Biochemist: The target is a bacterial Schlafen AlbA-2 domain-containing protein: MKDEYELYLQNSDSVTVSEMKLKDLKNLIATGESSFLEFKHKVASPEKIAKEMVAFANTNGGRILIGVDDNGDIVGIESYYEEEFWLRQAAEDVCVPALNINIEMVHAGKKDVMIVEIPESENKPIAVKGDSKRSVYIRQNDENIIATDDRVEILKNKTSATGVTFEYGEREQQLFRFLNEYGDITIERFSIISNITTYRAERILVDMASAGVLDTYEQKGVVHYTFSHKNS

The starting nanobody, numbered sequentially like the target, is: DVQLVESGGGLVQAGGSLRLSCAASGFTFSDYAMYWGRQAPGKGREWVSGITRSSSYIAYASSVKGRFTISRDNAKNTLYLQMNNLKPEDTALYYCARPGPNYDSGEFYWGQGTQVTVSS

This is the structural model for those sequences.
Amino acid sequence: MKDEYELYLQNSDSVTVSEMKLKDLKNLIATGESSFLEFKHKVASPEKIAKEMVAFANTNGGRILIGVDDNGDIVGIESYYEEEFWLRQAAEDVCVPALNINIEMVHAGKKDVMIVEIPESENKPIAVKGDSKRSVYIRQNDENIIATDDRVEILKNKTSATGVTFEYGEREQQLFRFLNEYGDITIERFSIISNITTYRAERILVDMASAGVLDTYEQKGVVHYTFSHKNS
Amino acid sequence: DVQLVESGGGLVQAGGSLRLSCAASGFTFSDYAMYWGRQAPGKGREWVSGITRSSSYIAYASSVKGRFTISRDNAKNTLYLQMNNLKPEDTALYYCARPGPNYDSGEFYWGQGTQVTVSS
């Protein structure tokens, strides 16, 4: 209906019109999905979109473009009120703690796009509320991954005002040779192969994961460290 | 099992009012946003109104804003839709819904619906 966009803007107190022109939107889309950018045809469910929001908030922030498909084609928004409702419900009810999001509209000829901006959180970690548990997600490249307890600790460390860096020394080289040969390592194993305390081994592994060089996963209650898939 | 049972539909003259109810069971009602949808004969589903778990955010489709009021009573596990100034185009099967627990599938739990028919 030719007036639905204007009626929506008139009736919404919480959505603004972006200064971004269609050309700017196309340029943004052309950069592709990344650690800072996600495309969605529509909000499939509040829980699914909350995973995206939480992952961005736990990492470096980002934007979600609603009305853009996986191929980067602008397909537009069919129901403005419904889409905004799901976004707000996800941010307020599904994310724990709740997230502040900013929603802007871009008028792209006959089709409109929502830009959902998710700032990096100052209160990490943020979790997705489920039926029986809370799950922490982080953004890695263009994917969302679930965090384990050690990864949650890494997120708490990243909430500090400074980034985490490390230098390549002999211990780091031993670690990388082991990871290249065996695929993963635990804190205890690294302590053994490098002849260092478990405390120091944990610190090195946590710092590398905080810097994005390593990922973590949990098996039988033990955290394993591996090369980040897209940083290998 | 999640169950959503709508009631309160019926036949009403244009300009009249109806109050729909949706009784929820099988889940912690107060933890979920809820919404009403409708489907007219020969048409696709239309989202009508939604309400967050604490009623902190409420939204309406432009076609019903000012005439319909969504509310919830978390103590009674019940969702409501007060429909005023009904029009023939409001004739539809009205159903309540809740997001499903399967995050990747986009599933929703739906009630069976209650018929609202508005005569001219």

Structural biologist: All structures and effects here come from computing and comparing predicted interfaces, not from measurement.

Biochemist: Should the binder's Y57V variant be considered a downgrade from the start?

Structural biologist: No, essentially a lateral move in the prediction. In CDR2, valine lies against target F85 and R88 just as tyrosine does, so a smaller nonpolar group seems sufficient. The start remains the running best.

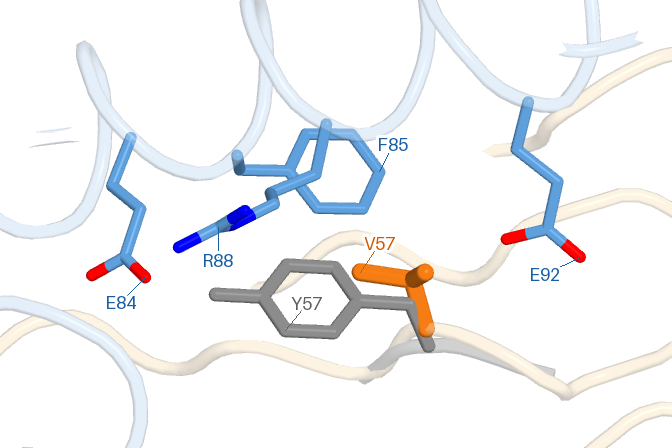
Y57V near target F85 and R88, with the old side chain gray, the new one orange and target residues blue. The close-ups each come from a single predicted structure, whose polar contacts are dashed; the text goes by what most predictions agree on, which may be fewer bonds.

Biochemist: What does G50S+F108E do to the interaction?

Structural biologist: It loosens the predicted interaction greatly and is dropped. Beforehand, G50 in CDR2 grazes target F85, and F108 in CDR3 rests on target W86. The variant cannot be placed reliably. A carboxylate may suit that aromatic surface poorly, but neither mutation is isolated.

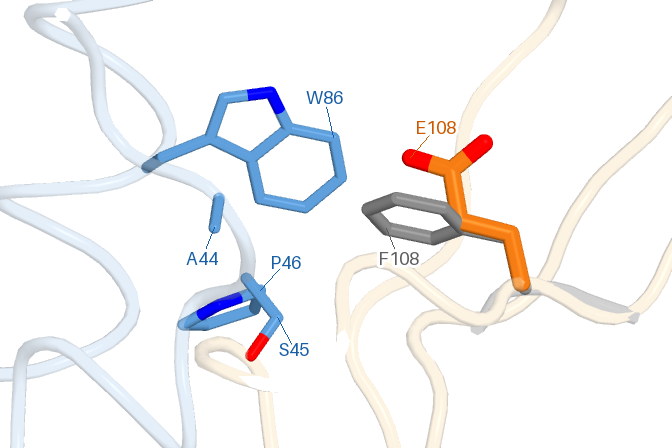
F108E near target P46 and W86, with the variant laid onto the earlier pose.

Biochemist: Does Y32F+T52I reduce the binder's hold?

Structural biologist: No, the modelled hold is about the same. Without its hydroxyl, CDR1 position 32 loses a hydrogen bond to target D131. In CDR2, isoleucine keeps threonine's contacts with target Q89 and D93 and adds F85 and E92. Loss and gain may cancel, and neither mutation is kept.

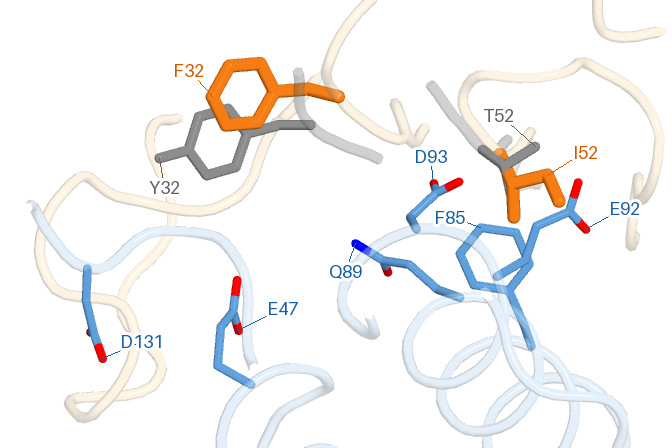
Y32F+T52I with target F85, Q89, E92, D93 and D131.

Biochemist: Describe the binding consequence of Y103H.

Structural biologist: None, as predicted. The CDR3 tyrosine leans on target E47 and K51, whereas histidine finds no lasting contact, suggesting that this packing contributes little. Tyrosine stays.

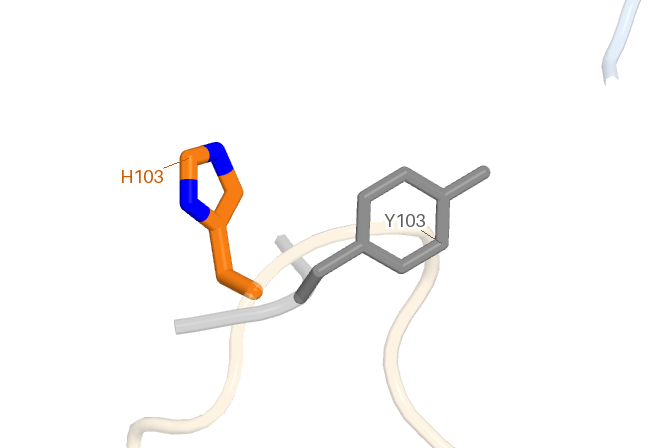
Y103H, with the old binder laid onto the new pose and no target residue close enough to draw.

Biochemist: Is binding diminished in D31W+R53Y+F108S?

Structural biologist: Yes, predicted binding is diminished, so the running best stands. There, D31 in CDR1 forms a salt bridge with target K129, R53 in CDR2 forms another with target D93, and F108 meets target W86. Removing both charges and the ring could cost all three interactions, but the variant's placement is uncertain and the blame cannot be divided.

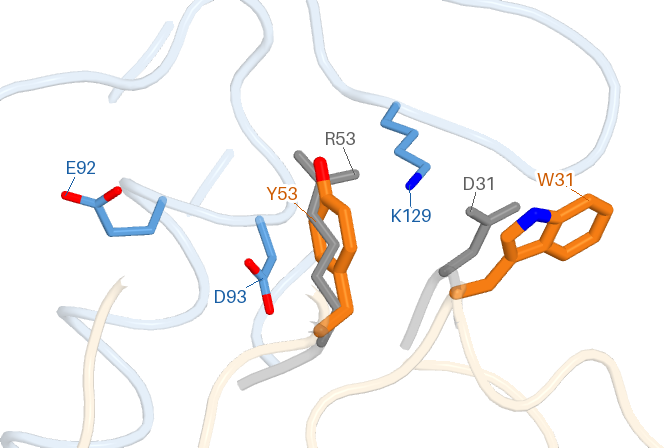
D31W and R53Y with target E92, D93 and K129.

Biochemist: Sort Y103R into stronger binder, weaker binder or no change.

Structural biologist: No change is predicted. Arginine still touches target E47 and trades the contact with target K51 for a backbone hydrogen bond to target S45. The position seems tolerant, and the mutation is not kept.

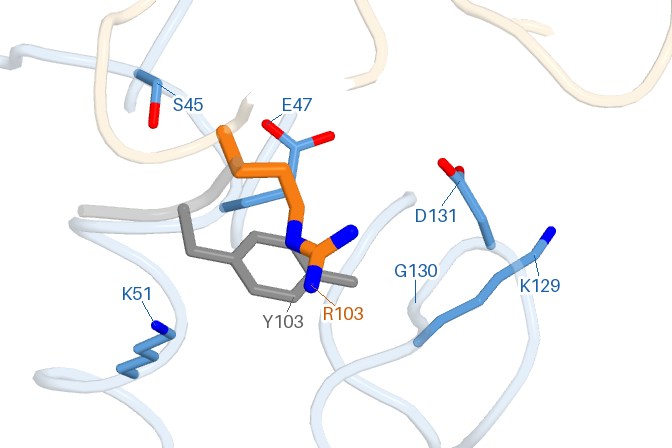
Y103R with target S45, E47 and K51.

Biochemist: Is Y57F a downgrade from the running best?

Structural biologist: No, a predicted upgrade, and it is carried forward. Phenylalanine retains the packing against target F85 and R88 and adds E84, so a ring without a hydroxyl may fit this helix better. Elsewhere, framework W47 gains target W86, framework K65 swaps its hydrogen bond to target N11 for contact with Y81, and binder T52 loses target Q89.

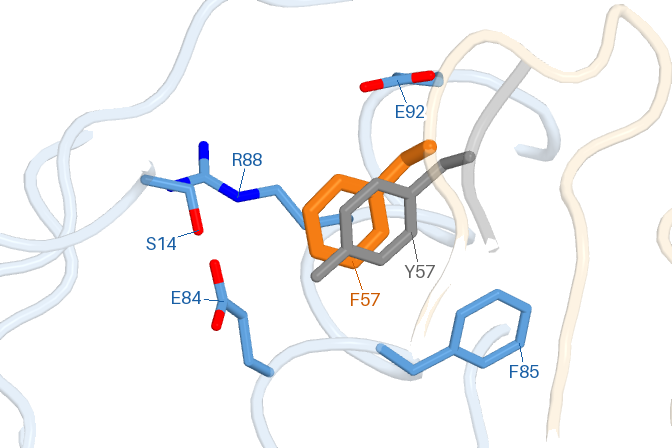
Y57F with target E84, F85 and R88.

Biochemist: Say what Y35N does to the interaction.

Structural biologist: It tightens the modelled interaction and joins the running best. The CDR1 tyrosine touches target F85, W86 and Q89 and hydrogen-bonds to that glutamine, while the smaller asparagine touches only W86. These lost contacts do not explain the gain.

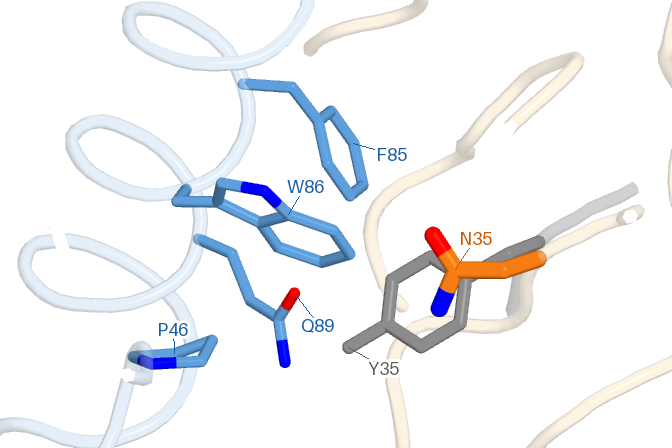
Y35N with target F85, W86 and Q89.

Biochemist: Does F57Q reduce how well the binder holds on?

Structural biologist: Yes, the predicted hold is sharply reduced, so phenylalanine stays. Its ring covers target E84, F85 and R88, whereas the glutamine variant has no dependable placement. Since valine and tyrosine are both tolerated, this patch probably needs a largely hydrophobic partner, which an amide cannot supply.

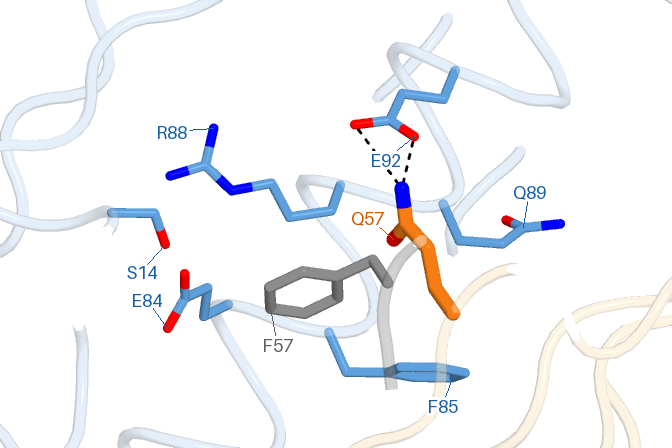
F57Q with target E84, F85 and R88.

Biochemist: What is the consequence of R53Y alone?

Structural biologist: Decline, by prediction. Tyrosine preserves the packing and backbone hydrogen bond with target D93 but cannot form arginine's salt bridge. That loss apparently outweighs any relief from removing a positive charge near target K129. Arginine stays.

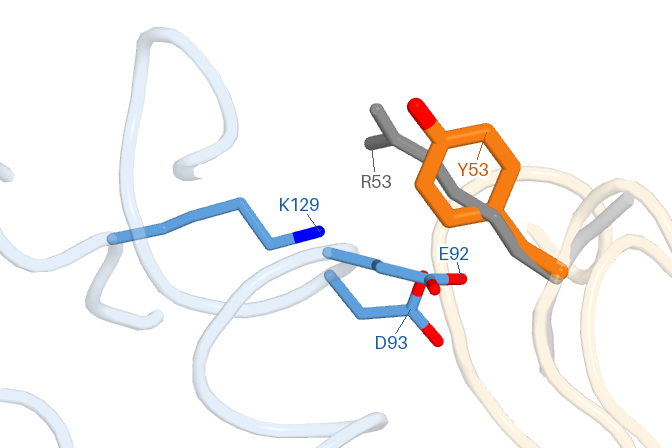
R53Y with target E92, D93 and K129.

Biochemist: Is binding diminished in P101R+Y103S?

Structural biologist: No, predicted binding is enhanced, and both CDR3 mutations are kept. Where proline only brushes target D131, arginine lies along the target's K129, G130 and D131 loop and forms a salt bridge with its E47, despite the like charge of K129. Serine keeps tyrosine's contact with target E47 and adds K51, while binder D31 and D104 lose backbone hydrogen bonds to the target. Arginine's reach may help, but neither mutation is tested alone.

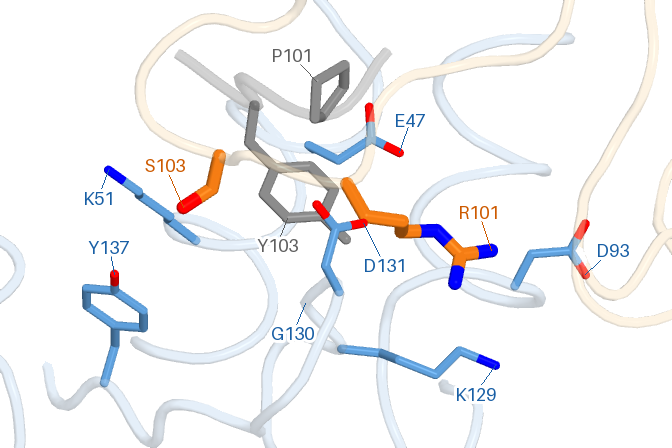
P101R+Y103S with target E47, K51, K129, G130 and D131, the old binder laid onto the new pose.

Biochemist: Which bin does I51V belong in: stronger, weaker or no change?

Structural biologist: No change in computed binding. Either side chain at this CDR2 position only skims target F85, so trimming one carbon seems immaterial. Binder D104 regains its backbone hydrogen bond to target K48, but the running best stands.

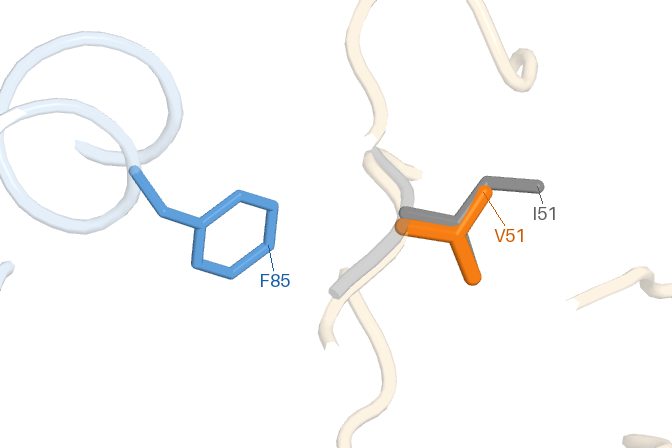
I51V with target F85.

Biochemist: Should N35Y+I51V+F108H count as a downgrade?

Structural biologist: No, an upgrade in the prediction, and it becomes the running best. The restored tyrosine touches target W86 as asparagine does, valine still skims target F85, and histidine presents a more polar ring to phenylalanine's partners, target P46 and W86. Binder T52 and P99 gain target Q89 and W86 respectively, while binder A59 and R101 lose target F85 and D131. These shifts give no clear explanation, and no single mutation can take the credit.

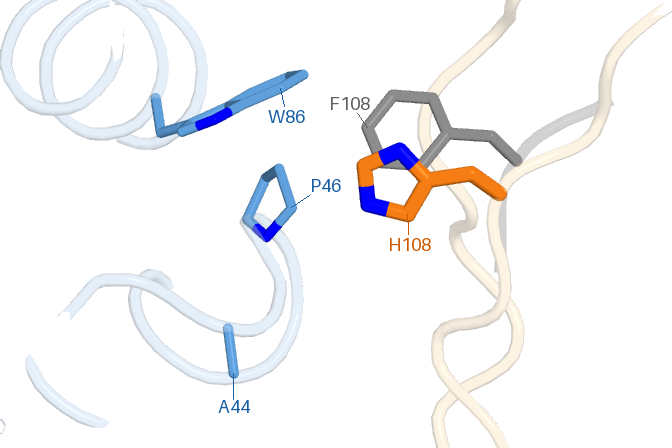
F108H with target A44, P46 and W86.

Biochemist: What does A33H do to the interaction?

Structural biologist: It loosens the predicted interaction greatly and is discarded. The CDR1 alanine sits against target Q89, and with histidine no trustworthy arrangement emerges. There may be room for a methyl group here but not for a ring.

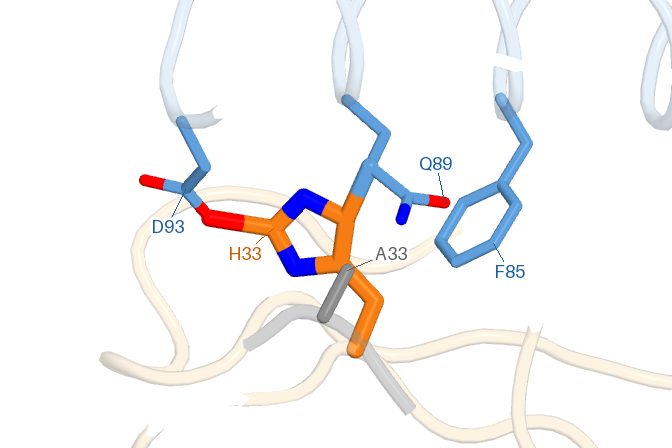
A33H with target F85, Q89 and D93.

Biochemist: Does S105T weaken the hold?

Structural biologist: No, the expected hold is unaffected. Neither serine nor threonine at this CDR3 position engages the target consistently, which probably explains the indifference. Serine stays.

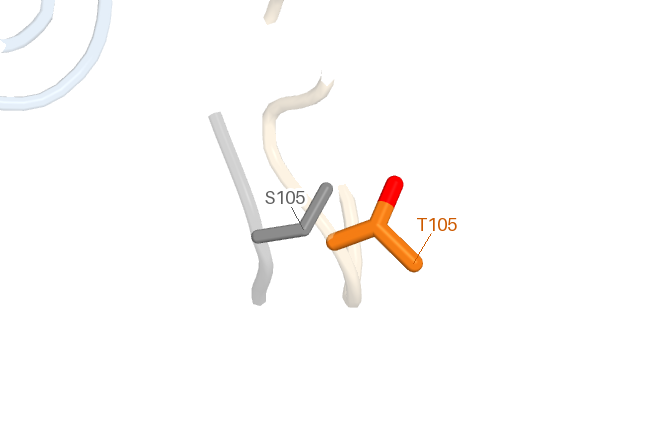
S105T, with no target residue close enough to draw.

Biochemist: Give the binding consequence of V51L.

Structural biologist: None, as modelled. Leucine, like valine, hardly reaches target F85, so these aliphatic side chains look interchangeable. Binder Y35 picks up contact with target F85 without evident benefit, and valine stays.

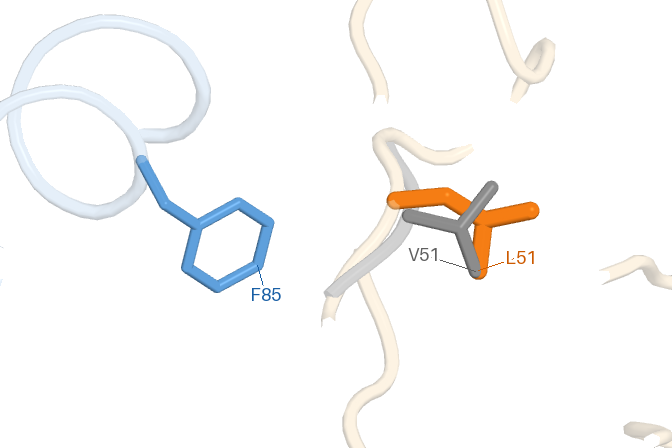
V51L with target F85.

Biochemist: Which variant ranks best overall?

Structural biologist: The one carrying I51V+Y57F+P101R+Y103S+F108H, with tyrosine back at position 35. It has a confidently modelled interface and far better predicted binding than the start. Its sequence is: DVQLVESGGGLVQAGGSLRLSCAASGFTFSDYAMYWGRQAPGKGREWVSGVTRSSSFIAYASSVKGRFTISRDNAKNTLYLQMNNLKPEDTALYYCARPGRNSDSGEHYWGQGTQVTVSS

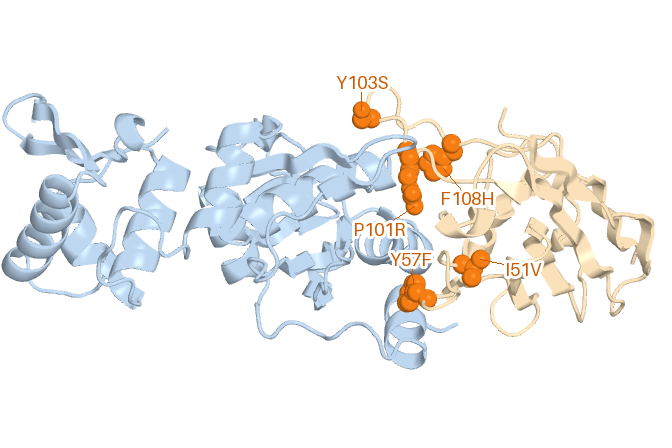
The whole final complex, with the target pale blue, the binder pale orange and side chains that differ from the start as orange spheres.

Biochemist: What does this target want from a binder?

Structural biologist: The predictions favor rings against the target's helical stretch from Y81 to R88. Binder F57 covers target E84, F85 and R88, framework W47 spans target Y81, E82, F85 and W86, and binder Y35, P99 and H108 gather around that same tryptophan. Phenylalanine does best among the residues tried at 57, while position 35 also accepts asparagine. Further along, they favor a small residue at 33 against target Q89 and arginine at 53 against target D93, although that salt bridge is absent from the final model.

The target's K129 to G130 to D131 loop takes polar partners: binder D31 pairs with the lysine, R98 and Y32 engage the aspartate, and R101 lies alongside. The support for binder R101, S103 and H108 comes only from combined mutations, and positions 51, 103 and 105 appear permissive.

The predictions disfavor a polar amide at 57, bulk at 33 and tyrosine in place of the charge at 53. Removing the ring at 108 also looks risky, though both variants that do so carry other mutations.